# Substitutions in a nanobody against a virion structural protein

The target was a virion structural protein, possibly a single domain of it: MSFTFTAPRKDPAATLDYEMDWSAVLSDGETITAQAVTCPDDDITISSVAQASGIVRWRVAGGTSGSSYPITVEITTSAGQVDQRTVSIPVRDR

The starting design was a 114-residue nanobody: QVQLQESGGGLVQAGGSLRLSCAASGSSIYNYEAGWYRQAPGKQREFVAISLQGFSSYAGSVKGRFTISRDNAKNTVYLQMNSLEPEDTAVYYCNVERLTDEYWGQGTQVTVSA

Structure prediction before any mutation:
Amino acid sequence: MSFTFTAPRKDPAATLDYEMDWSAVLSDGETITAQAVTCPDDDITISSVAQASGIVRWRVAGGTSGSSYPITVEITTSAGQVDQRTVSIPVRDR
Amino acid sequence: QVQLQESGGGLVQAGGSLRLSCAASGSSIYNYEAGWYRQAPGKQREFVAISLQGFSSYAGSVKGRFTISRDNAKNTVYLQMNSLEPEDTAVYYCNVERLTDEYWGQGTQVTVSA
Repeated sequence: MSFTFTAPRKDPAATLDYEMDWSAVLSDGETITAQAVTCPDDDITISSVAQASGIVRWRVAGGTSGSSYPITVEITTSAGQVDQRTVSIPVRDR
Repeated sequence: QVQLQESGGGLVQAGGSLRLSCAASGSSIYNYEAGWYRQAPGKQREFVAISLQGFSSYAGSVKGRFTISRDNAKNTVYLQMNSLEPEDTAVYYCNVERLTDEYWGQGTQVTVSA
């Protein structure tokens, strides 16, 4: 069974920066060493992917009002662990 | 019912920092989108930041300078504002929202002097 998270909604005309806090799943001293943020749907654009201090950040533009977009965030940690979360970004008029 | 009380506003010089707090009472806000909006004189209220389930989203104008966070044990939402600019001068409002209900605070004034 997979568990789907829902991110804050986005207006189609907005360009918003999103953050995902991974610090609760990192052990003391463990850091993120690589990250990827992807969406299979071309309606949205993902850019400016970065991470610091256990937080992964990315920018989202576009999307069609009434749709939700699955964003997969994958991290690799300093302990060699690979983990991922998929979140739904609902696009709605605000 | 949820009641929201903002605090932490005030006068600060450009380049300074403030932390706003929004204490919620009545019910837990764990499962709400919790956010900050602001309204400068003569302008429409604008989105600043929101947080839901460990995720945050920010207006581009505050990227890298502002951080929203939550303390669920205190039922409180925070906005850490760094590198403040005169353009950040506004009344800041706390909001919690889910599909069926929404609550606002009364607002706290932030004034950034040159």

Numbering runs sequentially along each chain, without an antibody scheme. Every structure and outcome here was computed by a prediction model, and binding was never measured.

The nanobody's CDR2 lay along a target strand, with Ser56 and Tyr58 forming backbone hydrogen bonds to the target's Glu19 and Asp17. Ile50, Leu52 and Phe55 packed against the target's Phe5–Pro8 loop, while Glu33 in CDR1 and Glu97 in CDR3 formed salt bridges with the target's Arg9.

Each trial altered the reference, meaning the best design so far, and was compared with it. Residues are the binder's unless assigned to the target.

## Trial 1: serine 57 to aspartate, tyrosine 58 to alanine

Ser57 touched the target's Tyr18, Tyr58 touched its Glu19, and both hydrogen-bonded to its Asp17 backbone. The pair was predicted to impair binding, and no reliable pose emerged. Adding negative charge beside an acidic strand while removing an aromatic ring may have been unfavorable.

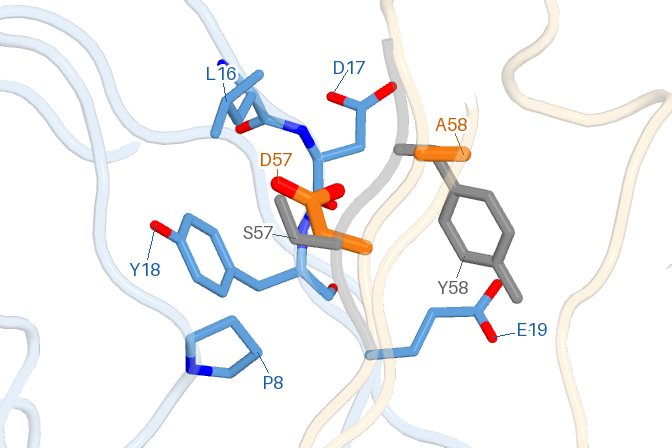
Asp57 and Ala58 overlaid on the reference pose near the target's Asp17–Glu19, with old side chains gray, new ones orange and target residues blue. These views use one predicted model apiece and draw its polar contacts as dashes; the text goes by what most predictions agree on, which may be fewer bonds.

## Trial 2: serine 51 to arginine, serine 57 to aspartate, alanine 59 to glycine

Within CDR2, Ser51 grazed the target's Pro8, Ser57 met its Asp17 and Tyr18, and Ala59 had no steady contact. The variant came out behind in the prediction, with uncertain placement. Asp57 was again a suspect, though never tested alone.

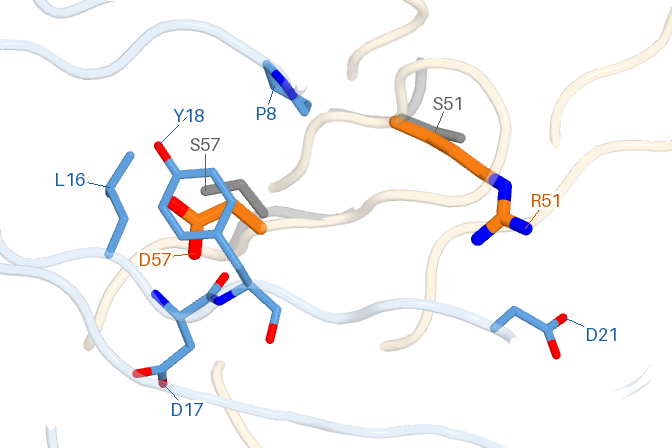
Arg51 and Asp57 overlaid on the reference pose near the target's Pro8, Asp17 and Tyr18.

## Trial 3: glutamine 53 to arginine, serine 56 to glutamate, serine 57 to arginine

Gln53 hydrogen-bonded to the target's Thr6 backbone, while the serines lay along its Asp17–Glu19 stretch. Together these substitutions were predicted to impair binding. No dependable pose resulted, perhaps because three long, charged side chains were hard to accommodate.

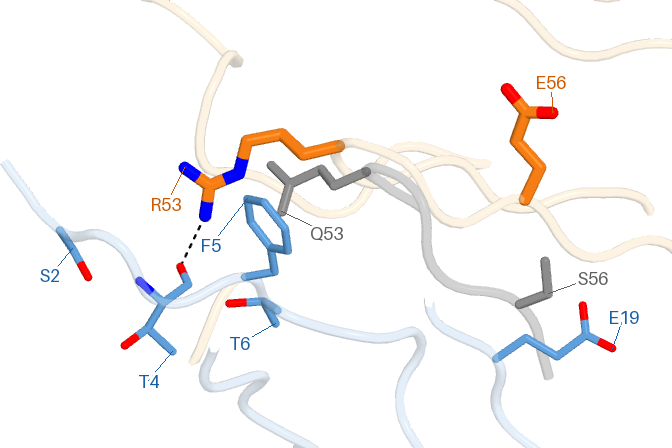
Arg53 and Glu56 with the target's Phe5, Thr6 and Glu19.

## Trial 4: serine 51 to arginine, glycine 54 to threonine, tyrosine 58 to arginine

Ser51 and Gly54 only brushed the target, Gly54 at its Glu19–Asp21 stretch, whereas Tyr58 engaged its Asp17 and Glu19. The prediction put this variant behind, without a trustworthy pose. Losing the tyrosine ring may have contributed, as in trial 1.

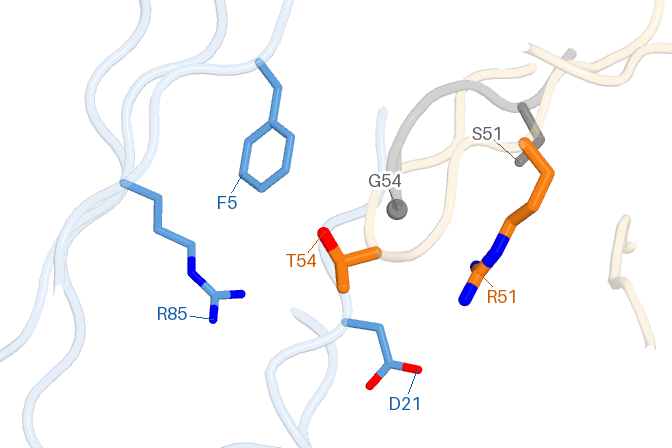
Arg51 and Thr54 with the target's Phe5, Asp21 and Arg85.

## Trial 5: glycine 54 to isoleucine, glutamate 102 to aspartate

Gly54 offered the nearby target strand no side chain, and Glu102 in CDR3 had no stable partner. The pair was predicted to improve binding greatly and became the reference.

Ile54 packed against the target's Phe5 and Met20 and formed a backbone hydrogen bond with its Asp21. Leu52 and Phe55 gained loop contacts, although Ser57 lost its hydrogen bond. Asp102 made no steady contact, so covering hydrophobic surface and extending the strand pairing was the likelier explanation, though Ile54 was not tested alone.

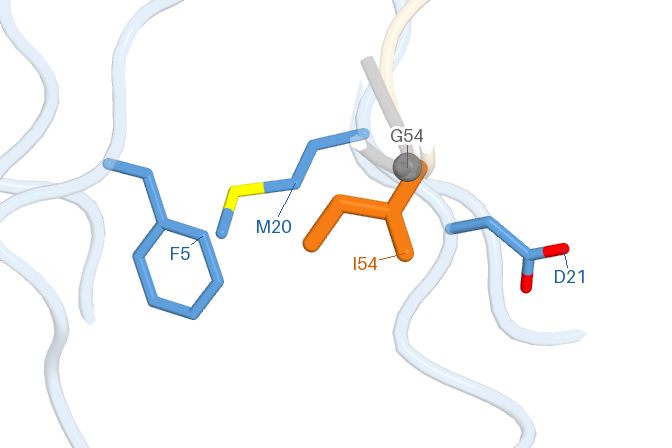
Ile54 with the target's Phe5, Met20 and Asp21.

## Trial 6: serine 56 to alanine, serine 57 to tyrosine, alanine 59 to tyrosine

Ser56 paired with the target's Glu19, Ser57 rested on its Tyr18, and Ala59 grazed its Leu16. This set fell far behind in the prediction and could not be placed reliably. Two large rings may have crowded the paired strands.

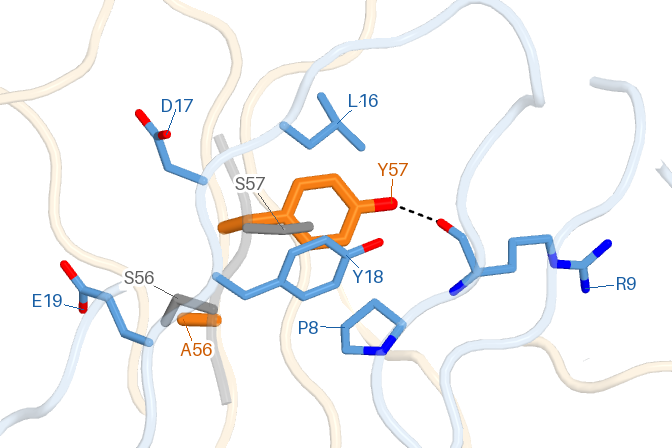
Ala56 and Tyr57 with the target's Pro8 and Leu16–Glu19.

## Trial 7: phenylalanine 55 to leucine, serine 56 to proline, leucine 99 to aspartate

Phe55 packed against the target's Phe5–Pro8 loop, Met20 and Val87. Ser56 bonded to the target's Glu19, and Leu99 in CDR3 had no steady contact. Binding was predicted to be severely impaired, with no convincing pose. Proline lacks the backbone NH used in strand pairing, and leucine covers less surface than phenylalanine; either could have mattered.

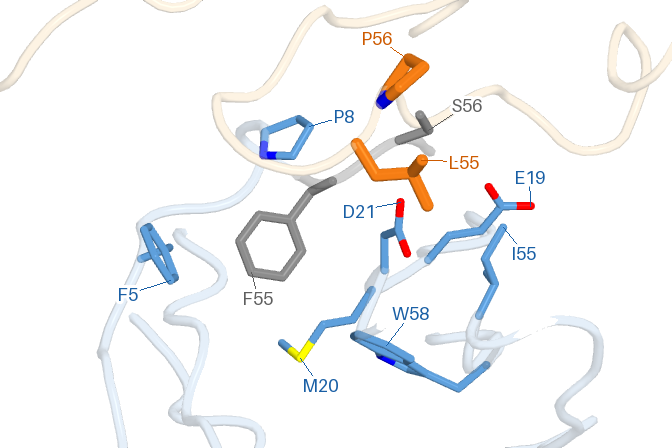
Leu55 and Pro56 with the target's Phe5, Pro8, Glu19 and Met20.

## Trial 8: glutamate 33 to proline, isoleucine 54 to glycine

Glu33 formed salt bridges with the target's Arg9 and Arg94, and Ile54 covered its Phe5 and Met20. The variant came out far behind in the prediction, its pose unresolved. Removing both a charged anchor and a hydrophobic one plausibly explained this.

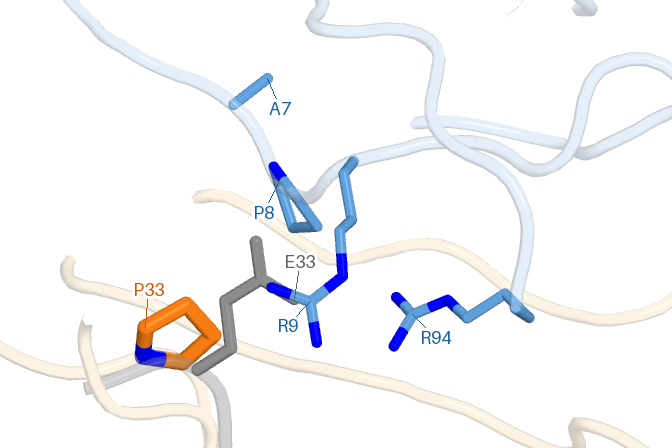
Pro33 overlaid on the reference pose near the target's Pro8, Arg9 and Arg94.

## Trial 9: serine 56 to phenylalanine, glutamate 97 to aspartate

Ser56 paired with the target's Glu19, while Glu97 reached its Arg9 and Arg94. The substitutions were predicted to impair binding sharply. Phe56 kept the backbone bond and added packing on the target's Glu19, but Asp97 retained only the salt bridge to its Arg9. Shorter reach at 97 or bulk at 56 may have been responsible.

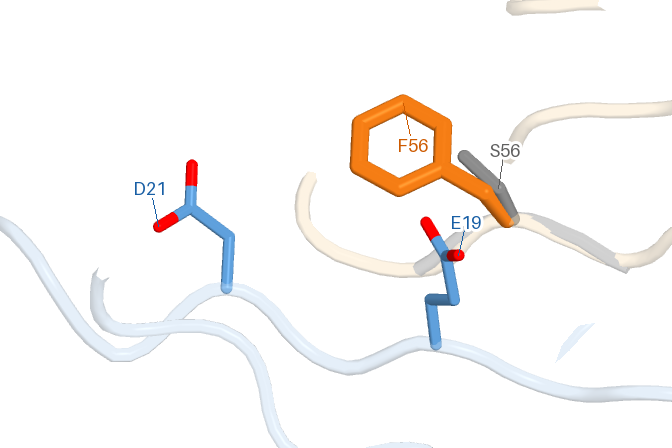
Phe56 with the target's Glu19 and Asp21.

## Trial 10: glutamate 33 to aspartate, serine 56 to aspartate, glutamate 97 to methionine

Both glutamates engaged the target's Arg9 and Arg94, and Ser56 faced its Glu19. The prediction left this variant far behind, with no credible pose. Shortening one acid and removing the other probably weakened the arginine pairing, while Asp56 risked repelling the target's Glu19.

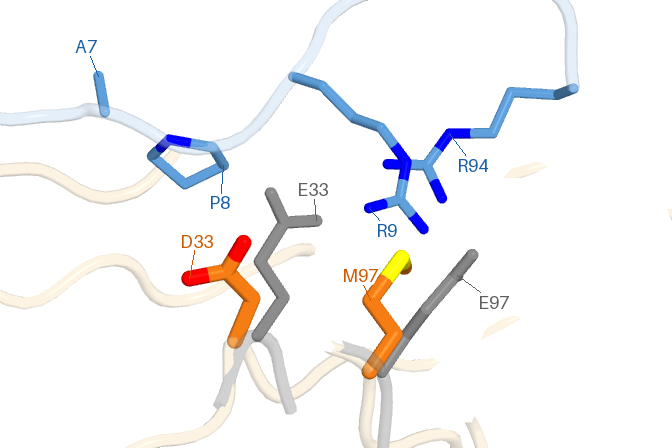
Asp33 and Met97 overlaid on the reference pose near the target's Arg9 and Arg94.

## Trial 11: tyrosine 32 to asparagine, serine 56 to alanine, leucine 99 to aspartate

Neither Tyr32 in CDR1 nor Leu99 touched the target steadily, while Ser56 bonded to its Glu19 backbone. The combination came out ahead in the prediction and became the reference.

Ala56 preserved that bond, which needs no serine hydroxyl. Asn32 and Asp99 made no steady contacts, and Glu97 lost its salt bridge to the target's Arg94, so the contacts did not explain the gain. Still, Ala56 and Asp99 now seemed unlikely causes of the losses in trials 6 and 7.

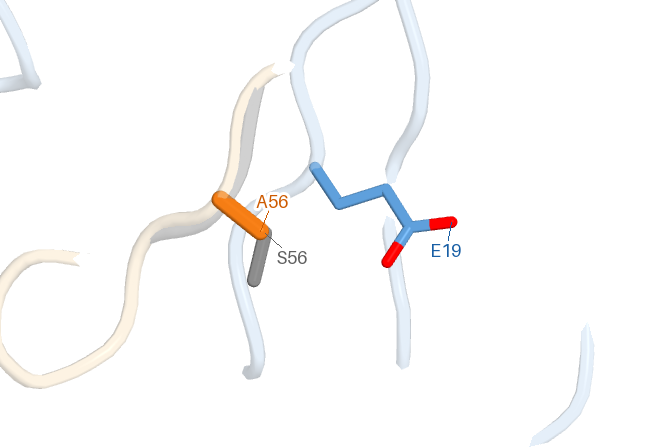
Ala56 with the target's Glu19.

## Trial 12: arginine 98 to isoleucine, aspartate 101 to glutamate

Neither CDR3 residue had a steady target contact. The variant came out about level in the prediction and was not kept. Both replacements also lacked contacts, consistent with the indifference, although Asp102 gained a salt bridge to the target's Arg9.

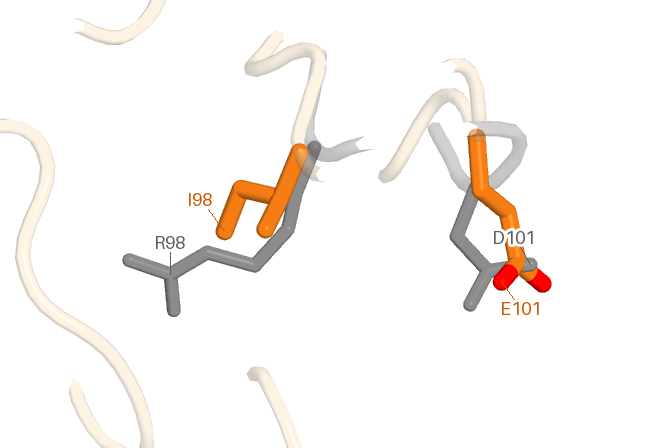
Ile98 and Glu101, with no target residue close enough to draw.

## Trial 13: leucine 52 to arginine, aspartate 102 to glutamine

Leu52 packed on the target's Thr6, Ala7 and Pro8, and Asp102 by now formed a salt bridge with its Arg94. The pair was predicted to impair binding greatly. Arg52 lost touch with the target's Ala7, and neutral Gln102 lost the bridge. Poorer loop packing and the missing charge pair could both have contributed.

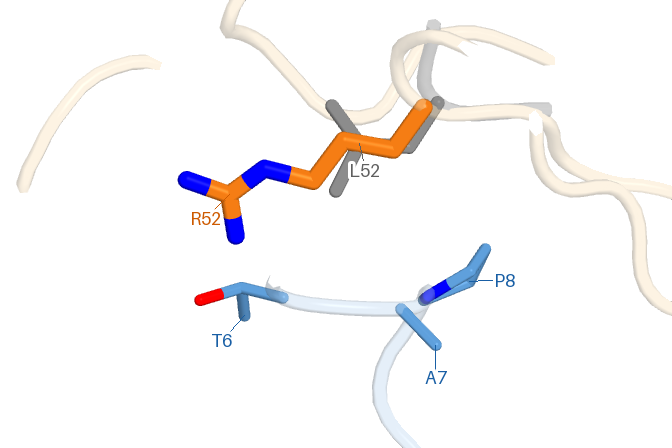
Arg52 with the target's Thr6, Ala7 and Pro8.

## Trial 14: leucine 52 to tyrosine, asparagine 95 to histidine

Leu52 spanned the target's Thr6–Pro8, while Asn95 in CDR3 had no steady contact. This variant finished behind in the prediction. Tyr52 touched only the target's Pro8, His95 made no lasting contact, and Glu33 lost its packing on the target's Arg9. Like arginine, tyrosine seemed to fit the loop less closely than leucine.

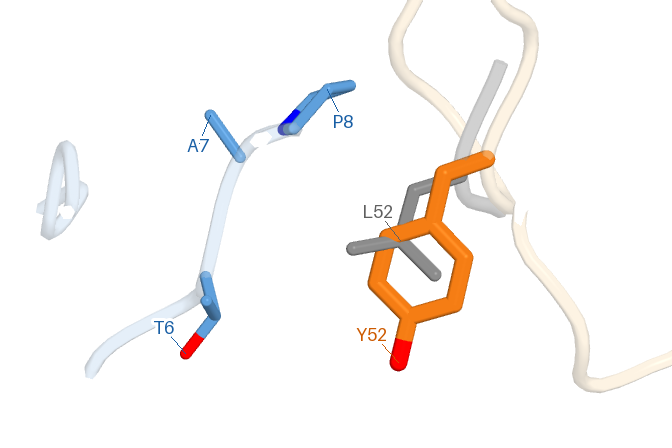
Tyr52 with the target's Thr6, Ala7 and Pro8.

## Trial 15: isoleucine 54 to asparagine, serine 57 to methionine

Ile54 covered the target's Phe5 and Met20, and Ser57 touched its Tyr18. A large impairment of binding was predicted. Polar Asn54 hydrogen-bonded to the target's Asp21 backbone but lost the hydrophobic packing, while Met57 added contacts with the target's Pro8, Arg9 and Leu16. Those extra contacts may have reflected crowding, or failed to offset the loss at 54.

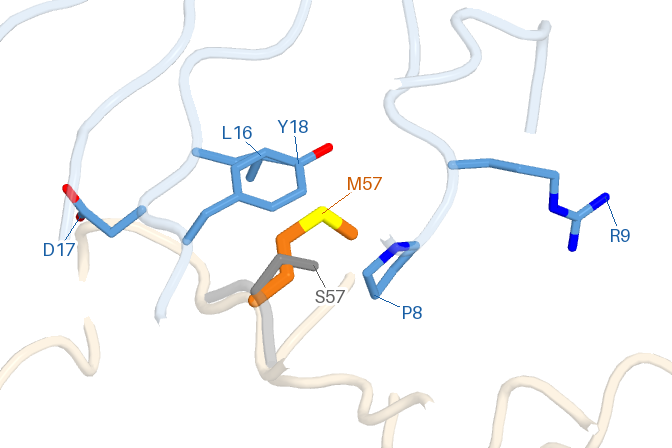
Met57 with the target's Pro8, Arg9, Leu16 and Tyr18.

## Trial 16: isoleucine 54 to aspartate, phenylalanine 55 to leucine

These neighbors shared the target's Phe5 and Met20, with Phe55 also reaching its Thr6–Pro8, Trp58 and Val87. The pair came out far behind in the prediction. Asp54 kept its backbone bond and traded packing for a salt bridge with the target's Arg85, while Leu55 retained only the target's Ala7, Met20 and Val87. The charge pair apparently could not replace the hydrophobic contact.

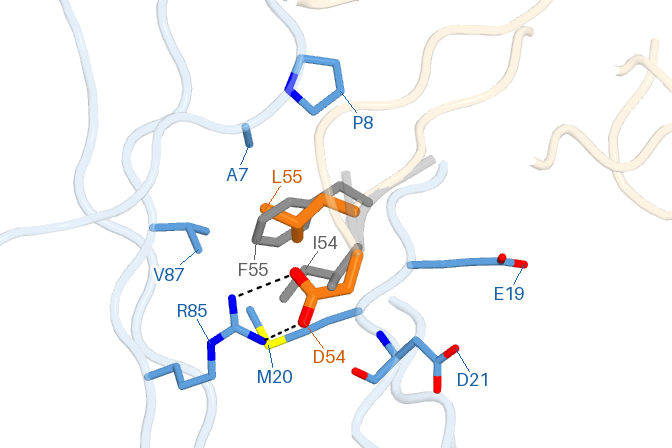
Asp54 and Leu55 with the target's Ala7, Met20, Arg85 and Val87.

## The final design

The best design came from trial 11: QVQLQESGGGLVQAGGSLRLSCAASGSSIYNNEAGWYRQAPGKQREFVAISLQIFASYAGSVKGRFTISRDNAKNTVYLQMNSLEPEDTAVYYCNVERDTDDYWGQGTQVTVSA

It carried Ile54 and Asp102 from trial 5, plus Asn32, Ala56 and Asp99. It came out far ahead of the start in the prediction, with a confidently modelled interface.

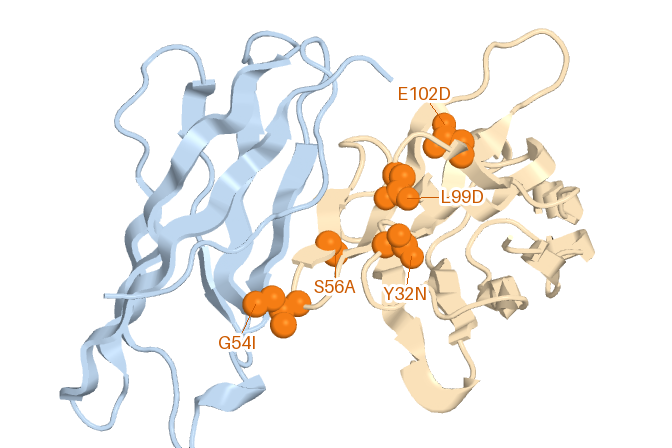
The final complex, target pale blue and binder pale orange, with side chains differing from the start as orange spheres.

## What this target wants

The predictions favored a hydrophobic CDR2 cluster: leucine at 52 against the target's Thr6–Pro8, isoleucine at 54 over its Phe5 and Met20, and phenylalanine at 55 reaching its Trp58 and Val87. They favored backbone pairing from positions 54, 56 and 58 to the target's Asp21, Glu19 and Asp17, with small side chains at 56 and 57 and tyrosine at 58. Glutamates at 33 and 97 suited the target's Arg9, and aspartate at 102 its Arg94.

Because substitutions came in groups, individual effects remained inferences. On that evidence, the predictions argued against polar replacements in the hydrophobic cluster, bulk or charge at 56 and 57, proline in the paired strand, and shortening or removing the glutamates facing the target's Arg9.